Side-chain substitutions in a minibinder directed at a DUF4258 domain-containing protein

A phenylalanine on a helix near the N-terminus of the target was the most distinctive residue of the binding site, since two helices and a loop of the binder converged on it. The target was a DUF4258 domain-containing protein from Betaproteobacteria, possibly a single domain of it, and the binder was an 85-residue minibinder. All structures and binding effects described here were predicted by computation, and none was measured.

Target sequence: MSSYKSLSDFEVLQDVRALVRRNRIRFTVHAEERMAERGFDRSQVRDCLSSGFFVERPSLPNRNGVVEYKFNMQAVIDGDTMQVVASLRPDENVVVITVIDSN

Starting binder sequence: DDDDDDDEEYSYEELKKFLKSLFKDNGLDFKLEELSKSIIKVVALMYLAMKNGEAYIKPEYLKVFKDDPKLYKNIADKLFELAAQ

Co-folded model of the target and the binder:
């Protein structure tokens, strides 16, 4: 039962925070471009992902046997709210897809 | 603020009392009396969501912390510790 059950929203959050704190995080070229446009650096994105909360429920696992959660995480970083769109592969890594100015 | 029909005001005092007890019982010190009414309500909403296995809040709620990012991080870390038990 537990091996095929999807993670709860909190369990997804726990995994994201743990992986980011262990530097299991990657940035797409697209994400880097949006970070430059919005004035955010990698340290701020890491802070958001290690202290943030979801904007909405993460997506459910892929039914093709690939366990992946897409999420939008928000936090207050340096006096601004920011949103980071990323994906989680449990126990593997977090991939940052883009950043959004939530003002 | 003796309005018994004001669900927001009634819930605030109960949530504040509940959070104070919960954080004290888990050895997590921070002073709820120094926080604004808006911050207390957002913290309570965040805790209740996490207790139910949910980990999201409305974006407008985060804006209550905009002037104090250290407070935000401290509260977020403490809520995560409580929910991870």
């Amino acid at each position: 039962m537990s091996s095929y059950k999807s993670l709860s929203d909190f369990e997804v959050l726990q995994d994201v925070r743990a992986l980011v704190r262990r530097n299991r995080i990657r940035f797409t070229v697209h994400a880097e471009e949006r970070m430059a446009e919005r004035g955010f650096d990698r340290s701020q994105v890491r802070d958001c992902l290690s202290s943030g909360f979801f904007v909405e429920r993460p997506s459910l696992p892929n039914r093709n046997g690939v366990v992946e959660y897409k999420f939008n995480m928000q936090a207050v970083i340096d006096g601004d709210t920011m949103q980071v769109v990323a994906s989680l592969r449990p126990d593997e890594n977090v991939v940052v897809i883009t950043v959004i100015d939530s003002n | 603020d003796d309005d018994d029909d004001d669900d927001e005001e009634y819930s605030y005092e109960e949530l504040k009392k509940f959070l104070k007890s919960l954080f004290k019982d888990n050895g997590l010190d921070f002073k709820l009396e120094e926080l604004s009414k808006s911050i207390i309500k957002v913290v309570a909403l965040m805790y209740l969501a996490m207790k139910n296995g949910e980990a999201y809040i409305k974006p407008e709620y985060l804006k209550v912390f905009k002037d104090d990012p250290k407070l935000y991080k401290n509260i977020a870390d403490k809520l995560f510790e409580l929910a991870a038990q």

That phenylalanine, target F10, lay against binder M50, F80 and A83, while target F53 was covered by binder M46, M50 and A76. The binder loop between helices 2 and 3 formed backbone hydrogen bonds, from G53 to target D9 and F10 and from A55 and I57 to target F54. Helix 3 and Y72 of helix 4 rested against the target strand spanning Q74 to V76. Each step made one substitution in the baseline, the best binder obtained up to that point.

The first step, Y56T, was computed to be favorable and became the baseline. The tyrosine had reached from the binder loop across target F54, E56 and R57, whereas threonine contacted only E56 in this model, and binder P59 lost its contact with target V55. These losses did not explain the gain, although a small polar side chain may have been easier to accommodate between the hydrogen-bonded residues on either side.

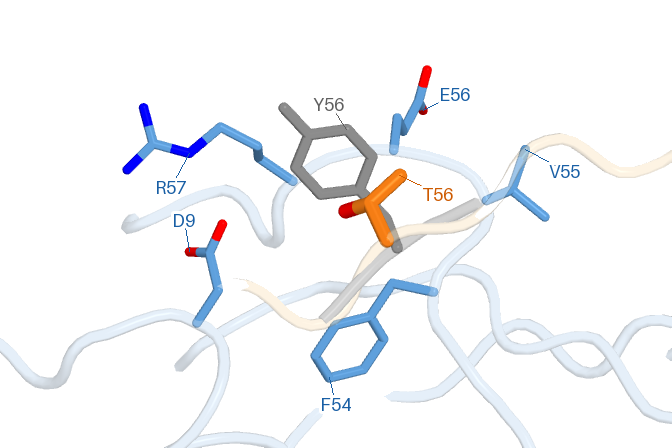
Y56T with target D9, F54, V55, E56 and R57, showing the old side chain in gray, the new one in orange and target residues in blue. The close-ups each come from a single predicted structure, whose polar contacts are dashed; the discussion ignores those that don't recur across predictions.

A83F, in helix 4, was predicted to be neutral and was not retained. Alanine and phenylalanine both lay against target F10; elsewhere, binder P59 regained target V55 while binder L62 lost target A75. Two aromatic rings can associate well, but here the added ring apparently offered no net advantage over a methyl group.

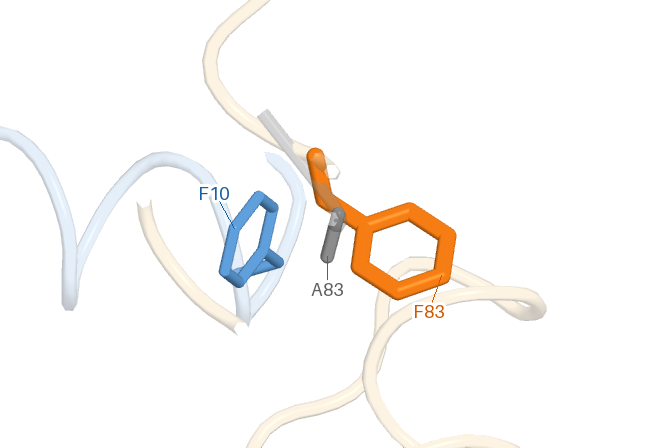
A83F beside target F10.

With E54K, predicted affinity was essentially unchanged, and the baseline stood. This loop residue only grazed target D9 and F10, whether as glutamate or as lysine. A charge reversal near an aspartate might have been expected to help, but no salt bridge formed, which suggested that the side chain was too peripheral to matter.

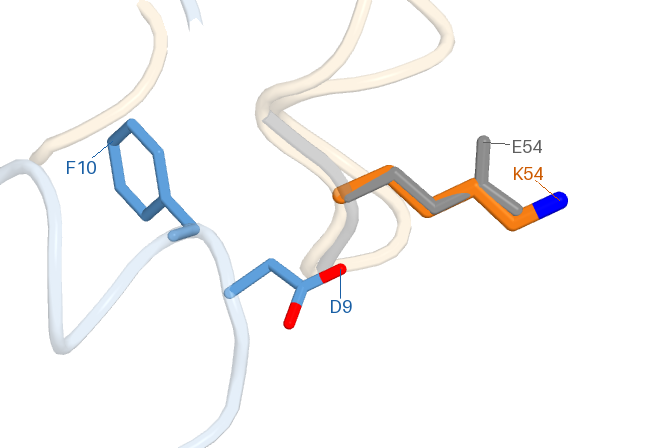
E54K with target D9 and F10.

The fourth step, A84G, was computed to have little effect and was set aside. Alanine in helix 4 had contacted target F10, while glycine made only marginal contact with F10 and Q14. The methyl group therefore seemed to contribute little at this end of the helix.

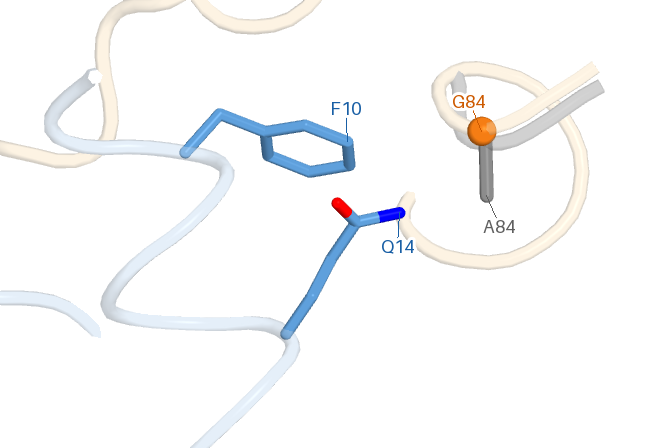
A84G near target F10 and Q14.

A55M left predicted affinity about where it was, so alanine was kept. Methionine preserved the backbone hydrogen bonding to target F54 and the contacts with target D9, L13 and F54, and it also reached F10. Binder P59 gained target V55, but binder M50 lost F10 and binder L62 lost A75. The loop evidently could house a long, flexible side chain here, with contacts redistributed to no net benefit.

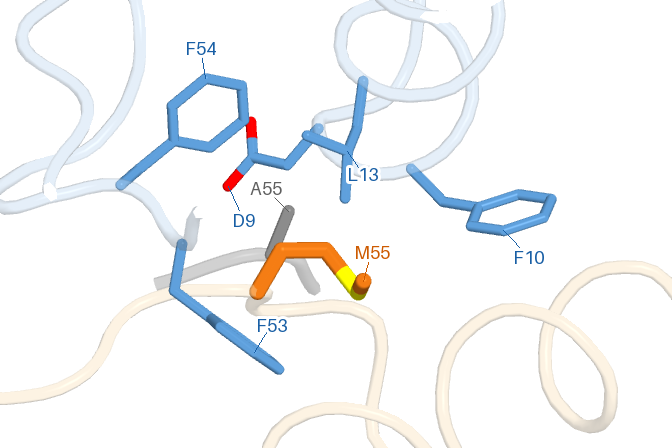
A55M among target D9, F10, L13, F53 and F54.

In the sixth step, Y72H increased predicted affinity and was carried forward alongside Y56T. The tyrosine in helix 4 had hydrogen-bonded to the backbone of target S51 and contacted S51, A75 and V76, whereas histidine had no persistent partner on the target. However, binder L62 and K66 now reached V76, and binder G53 recovered the backbone hydrogen bond to target D9 seen at the start. Removing the larger ring may have let neighboring parts of the binder settle against the target, in which case the benefit was indirect.

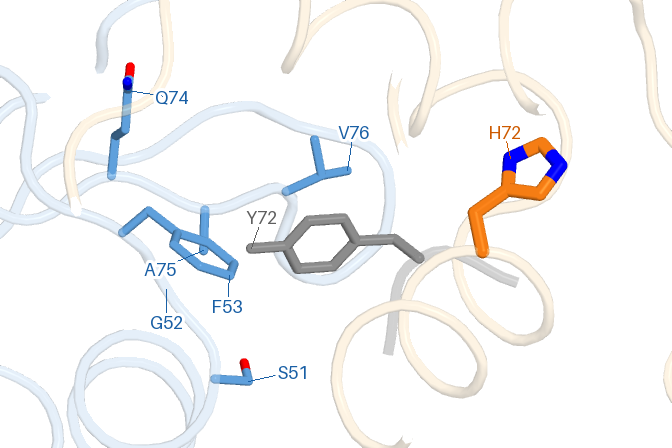
Y72H with target S51, G52, F53, Q74, A75 and V76.

A55V was predicted to be strongly deleterious and was discarded. Alanine had fitted against target D9, L13 and F54 while bonding to the F54 backbone, but the valine variant could not be placed reliably on the target, leaving no new contacts to inspect. Because methionine had been tolerated, albeit in an earlier baseline, size alone was an unlikely cause. Valine branches at the beta carbon, and bulk so near the main chain may have disturbed the backbone pairing.

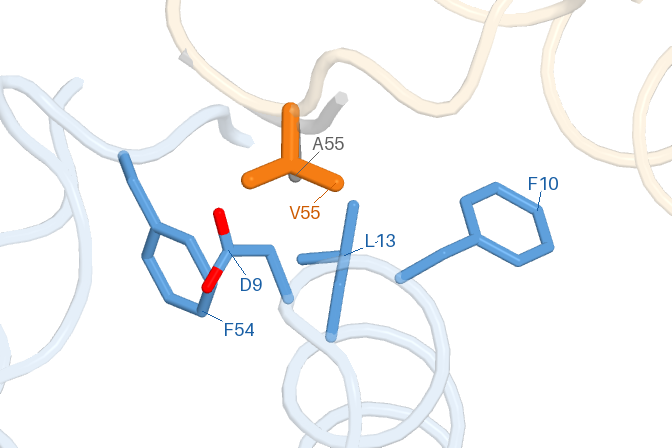
A55V with target D9, F10, L13 and F54.

After A84L, predicted affinity decreased sharply, and the baseline was kept. Leucine retained the contact that alanine had made with target F10 and added one with Q14, so the contacts alone did not account for the decline. Together with the neutral result for glycine, this suggested that the end of helix 4 had room only for a small residue.

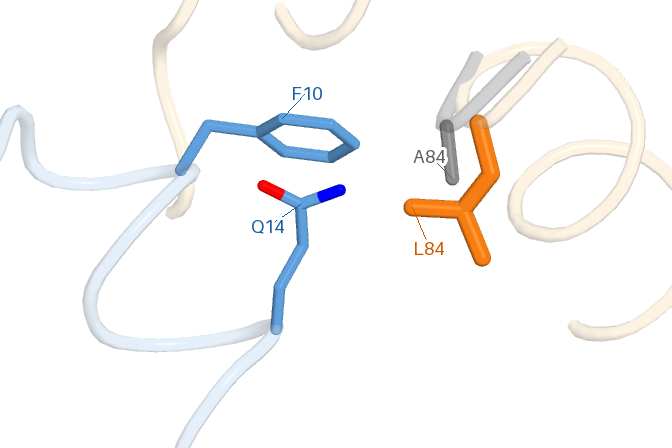
A84L beside target F10 and Q14.

The ninth step, K73L, was computed to be highly unfavorable and was not adopted. Lysine in helix 4 had lain against target S51, whereas leucine only brushed target D47, S51 and I77. New contacts from binder H72 to target V76 and from binder A76 to S51 did not compensate. A flexible, positively charged side chain probably suited the neighborhood of a serine and an aspartate better than a branched hydrocarbon did.

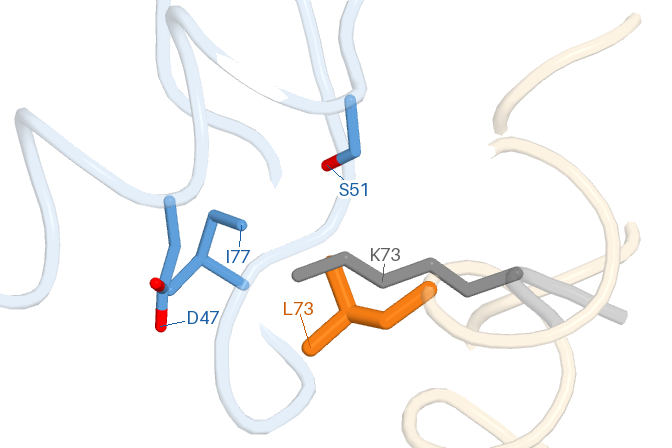
K73L with target D47, S51 and I77.

M46Q, in helix 2, caused a large decrease in predicted affinity and was rejected. Glutamine still contacted target F53, and binder K73 gained a salt bridge with target D47, but binder G53 lost its backbone hydrogen bonds to target D9 and F10. A polar amide was probably a poorer partner than methionine for the aromatic ring, and the disturbance appeared to extend into the following loop.

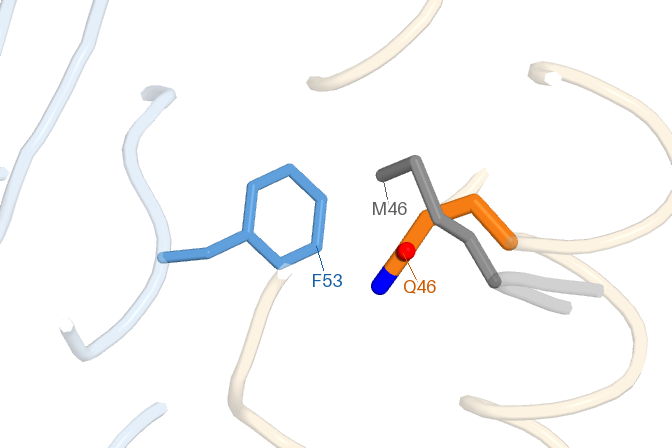
M46Q beside target F53.

M50L, one turn along the same helix, was predicted to be markedly deleterious, and methionine stayed. Both side chains contacted target F10 and F53. With leucine, however, binder G53 lost its hydrogen bond to target D9 and binder L62 and K66 parted from target V76, although binder H72 gained target A75. Since both residues are hydrophobic, the difference probably lay in shape, with the unbranched methionine adapting better to the two rings.

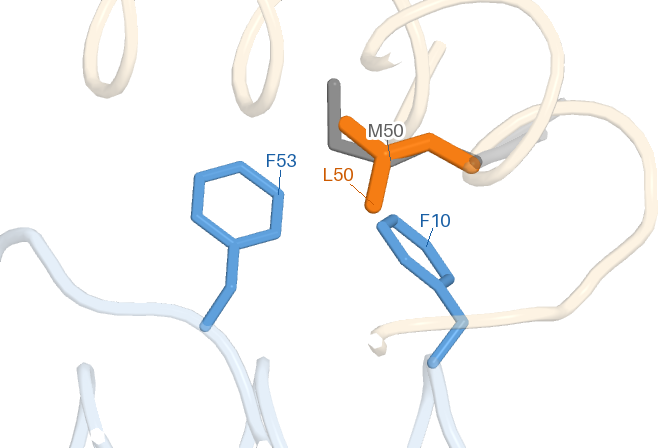
M50L with target F10 and F53.

In the twelfth step, K58Q was computed to be unfavorable and was dropped. The loop lysine had made only glancing contact with target Q74, glutamine made no lasting contact, and binder L62 lost target V76. The penalty was smaller than in the preceding steps, and these modest changes did not clearly identify its source.

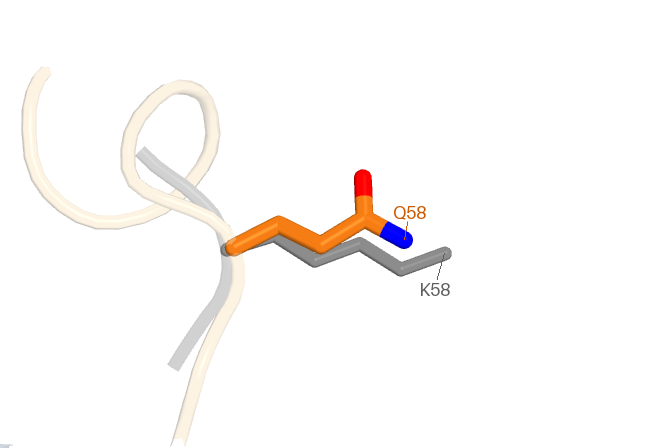
K58Q, with no target residue near enough to be drawn.

T56I greatly decreased predicted affinity, leaving threonine in place. In this comparison threonine contacted target V55 and E56, while isoleucine contacted F54, E56 and R57, as the original tyrosine had. Both larger residues thus fared worse than threonine. Branching alone could not be responsible, since threonine is also beta-branched, and a small polar group may simply have suited the charged surface of target E56 and R57 better.

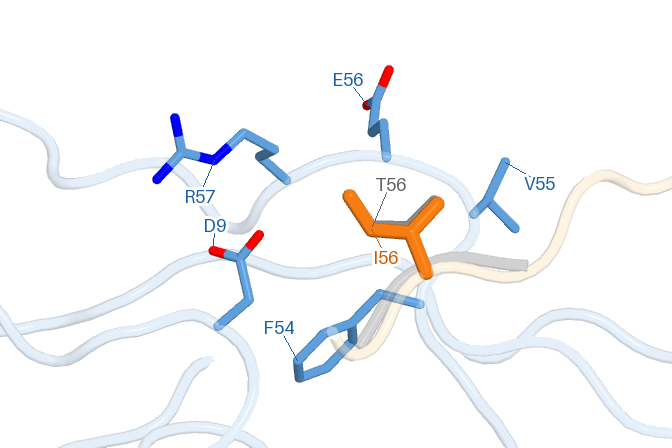
T56I with target D9, F54, V55, E56 and R57.

A55I was computed to be strongly unfavorable and was not kept. No reliable bound arrangement emerged to compare with the fit of alanine against target D9, L13 and F54. Isoleucine resembles the tolerated methionine in size but shares the beta branch of valine, which strengthened the inference that this position was sensitive to branching next to the backbone.

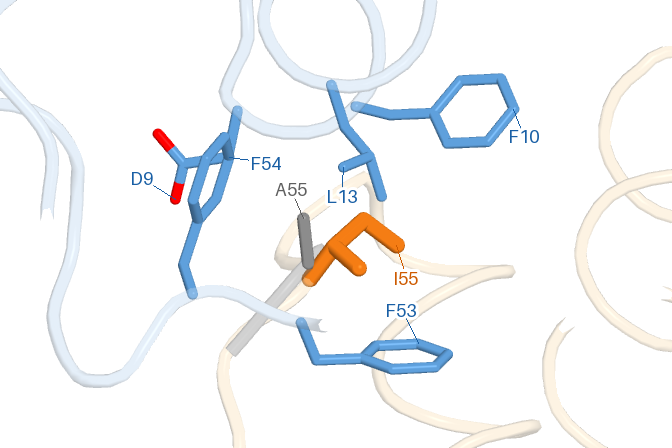
A55I with target D9, F10, L13, F53 and F54.

The fifteenth step, D77N, was predicted to be beneficial and joined Y56T and Y72H in the baseline. Aspartate in helix 4 had formed a salt bridge with target R17, whereas asparagine only skimmed R17 and S51, and binder L62 lost target A75 and V76. The contacts did not explain the improvement. One possibility was that the salt bridge had not repaid the cost of partly removing a charged group from water.

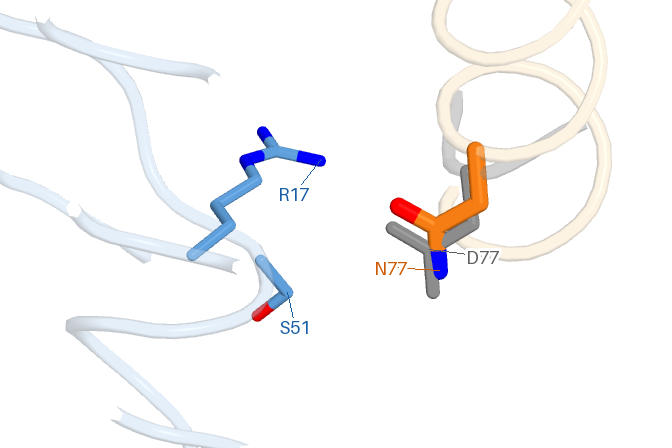
D77N near target R17 and S51.

D3V made no appreciable difference to predicted affinity and was not carried forward. The position lay in the acidic N-terminal loop of the binder, and neither aspartate nor valine engaged the target consistently, in keeping with the neutral result.

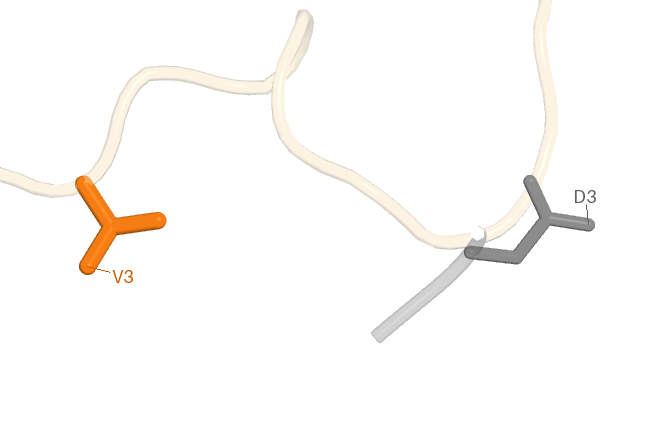
D3V, with the old binder superimposed on the new pose and no target residue near enough to be drawn.

A76S was predicted to be severely deleterious, and alanine was retained. Although this helix 4 alanine had touched target F53 in the starting design, it had no stable target contact in the baseline, whereas serine lay against F53. The hydroxyl may have been held in nonpolar surroundings without a hydrogen-bonding partner, and serine is also a weaker helix former than alanine.

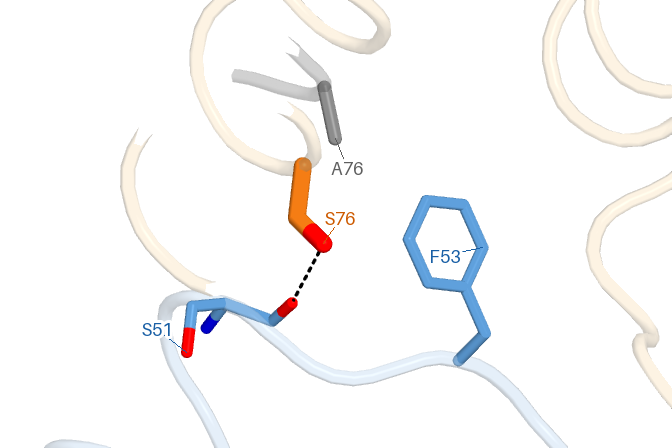
A76S with target S51 and F53.

The best design overall was the baseline established at the fifteenth step, carrying Y56T, Y72H and D77N. It was computed to be far more favorable than the starting binder, and its interface was predicted with confidence.

Final binder sequence: DDDDDDDEEYSYEELKKFLKSLFKDNGLDFKLEELSKSIIKVVALMYLAMKNGEATIKPEYLKVFKDDPKLHKNIANKLFELAAQ

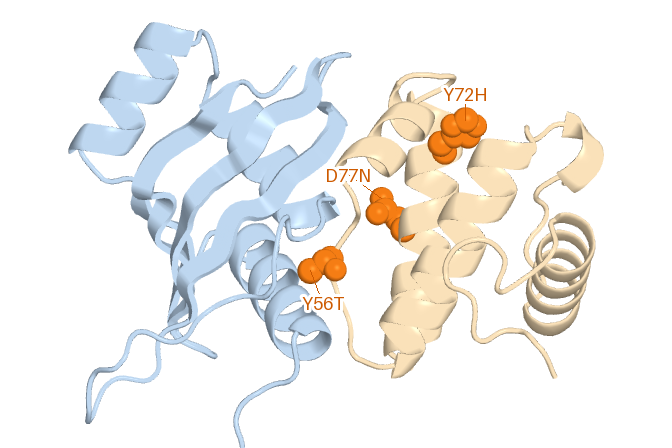
The whole final complex, with the target in pale blue, the binder in pale orange and the side chains that differ from the start as orange spheres.

Taken together, the predictions favored a binder that covered target F10 and F53 with well-fitted nonpolar side chains and paired its loop with the target backbone. Binder M46 and M50 met these rings, and methionine was much preferred to glutamine at 46 and to leucine at 50. Binder G53, A55 and I57 supplied the backbone hydrogen bonds. Binder F80 spanned target F10, L13, Q14 and R17, while binder L62, F65 and K66 lined the strand at target Q74 and V76, although none of these four was varied.

In the binder loop, the predictions favored alanine at 55, tolerated methionine and strongly disfavored beta-branched residues. They preferred threonine at 56, probably for its size and polarity, since in the final model it reached the same target residues as tyrosine had. Lysine was preferred at 58 and 73, histidine over tyrosine at 72, and asparagine over aspartate at 77. A hydroxyl at 76 and bulk at 84 were best avoided, whereas the substitutions tried at 3, 54 and 83 mattered little. Against this target, predicted affinity appeared to depend more on the shape and polarity of each side chain than on adding contacts.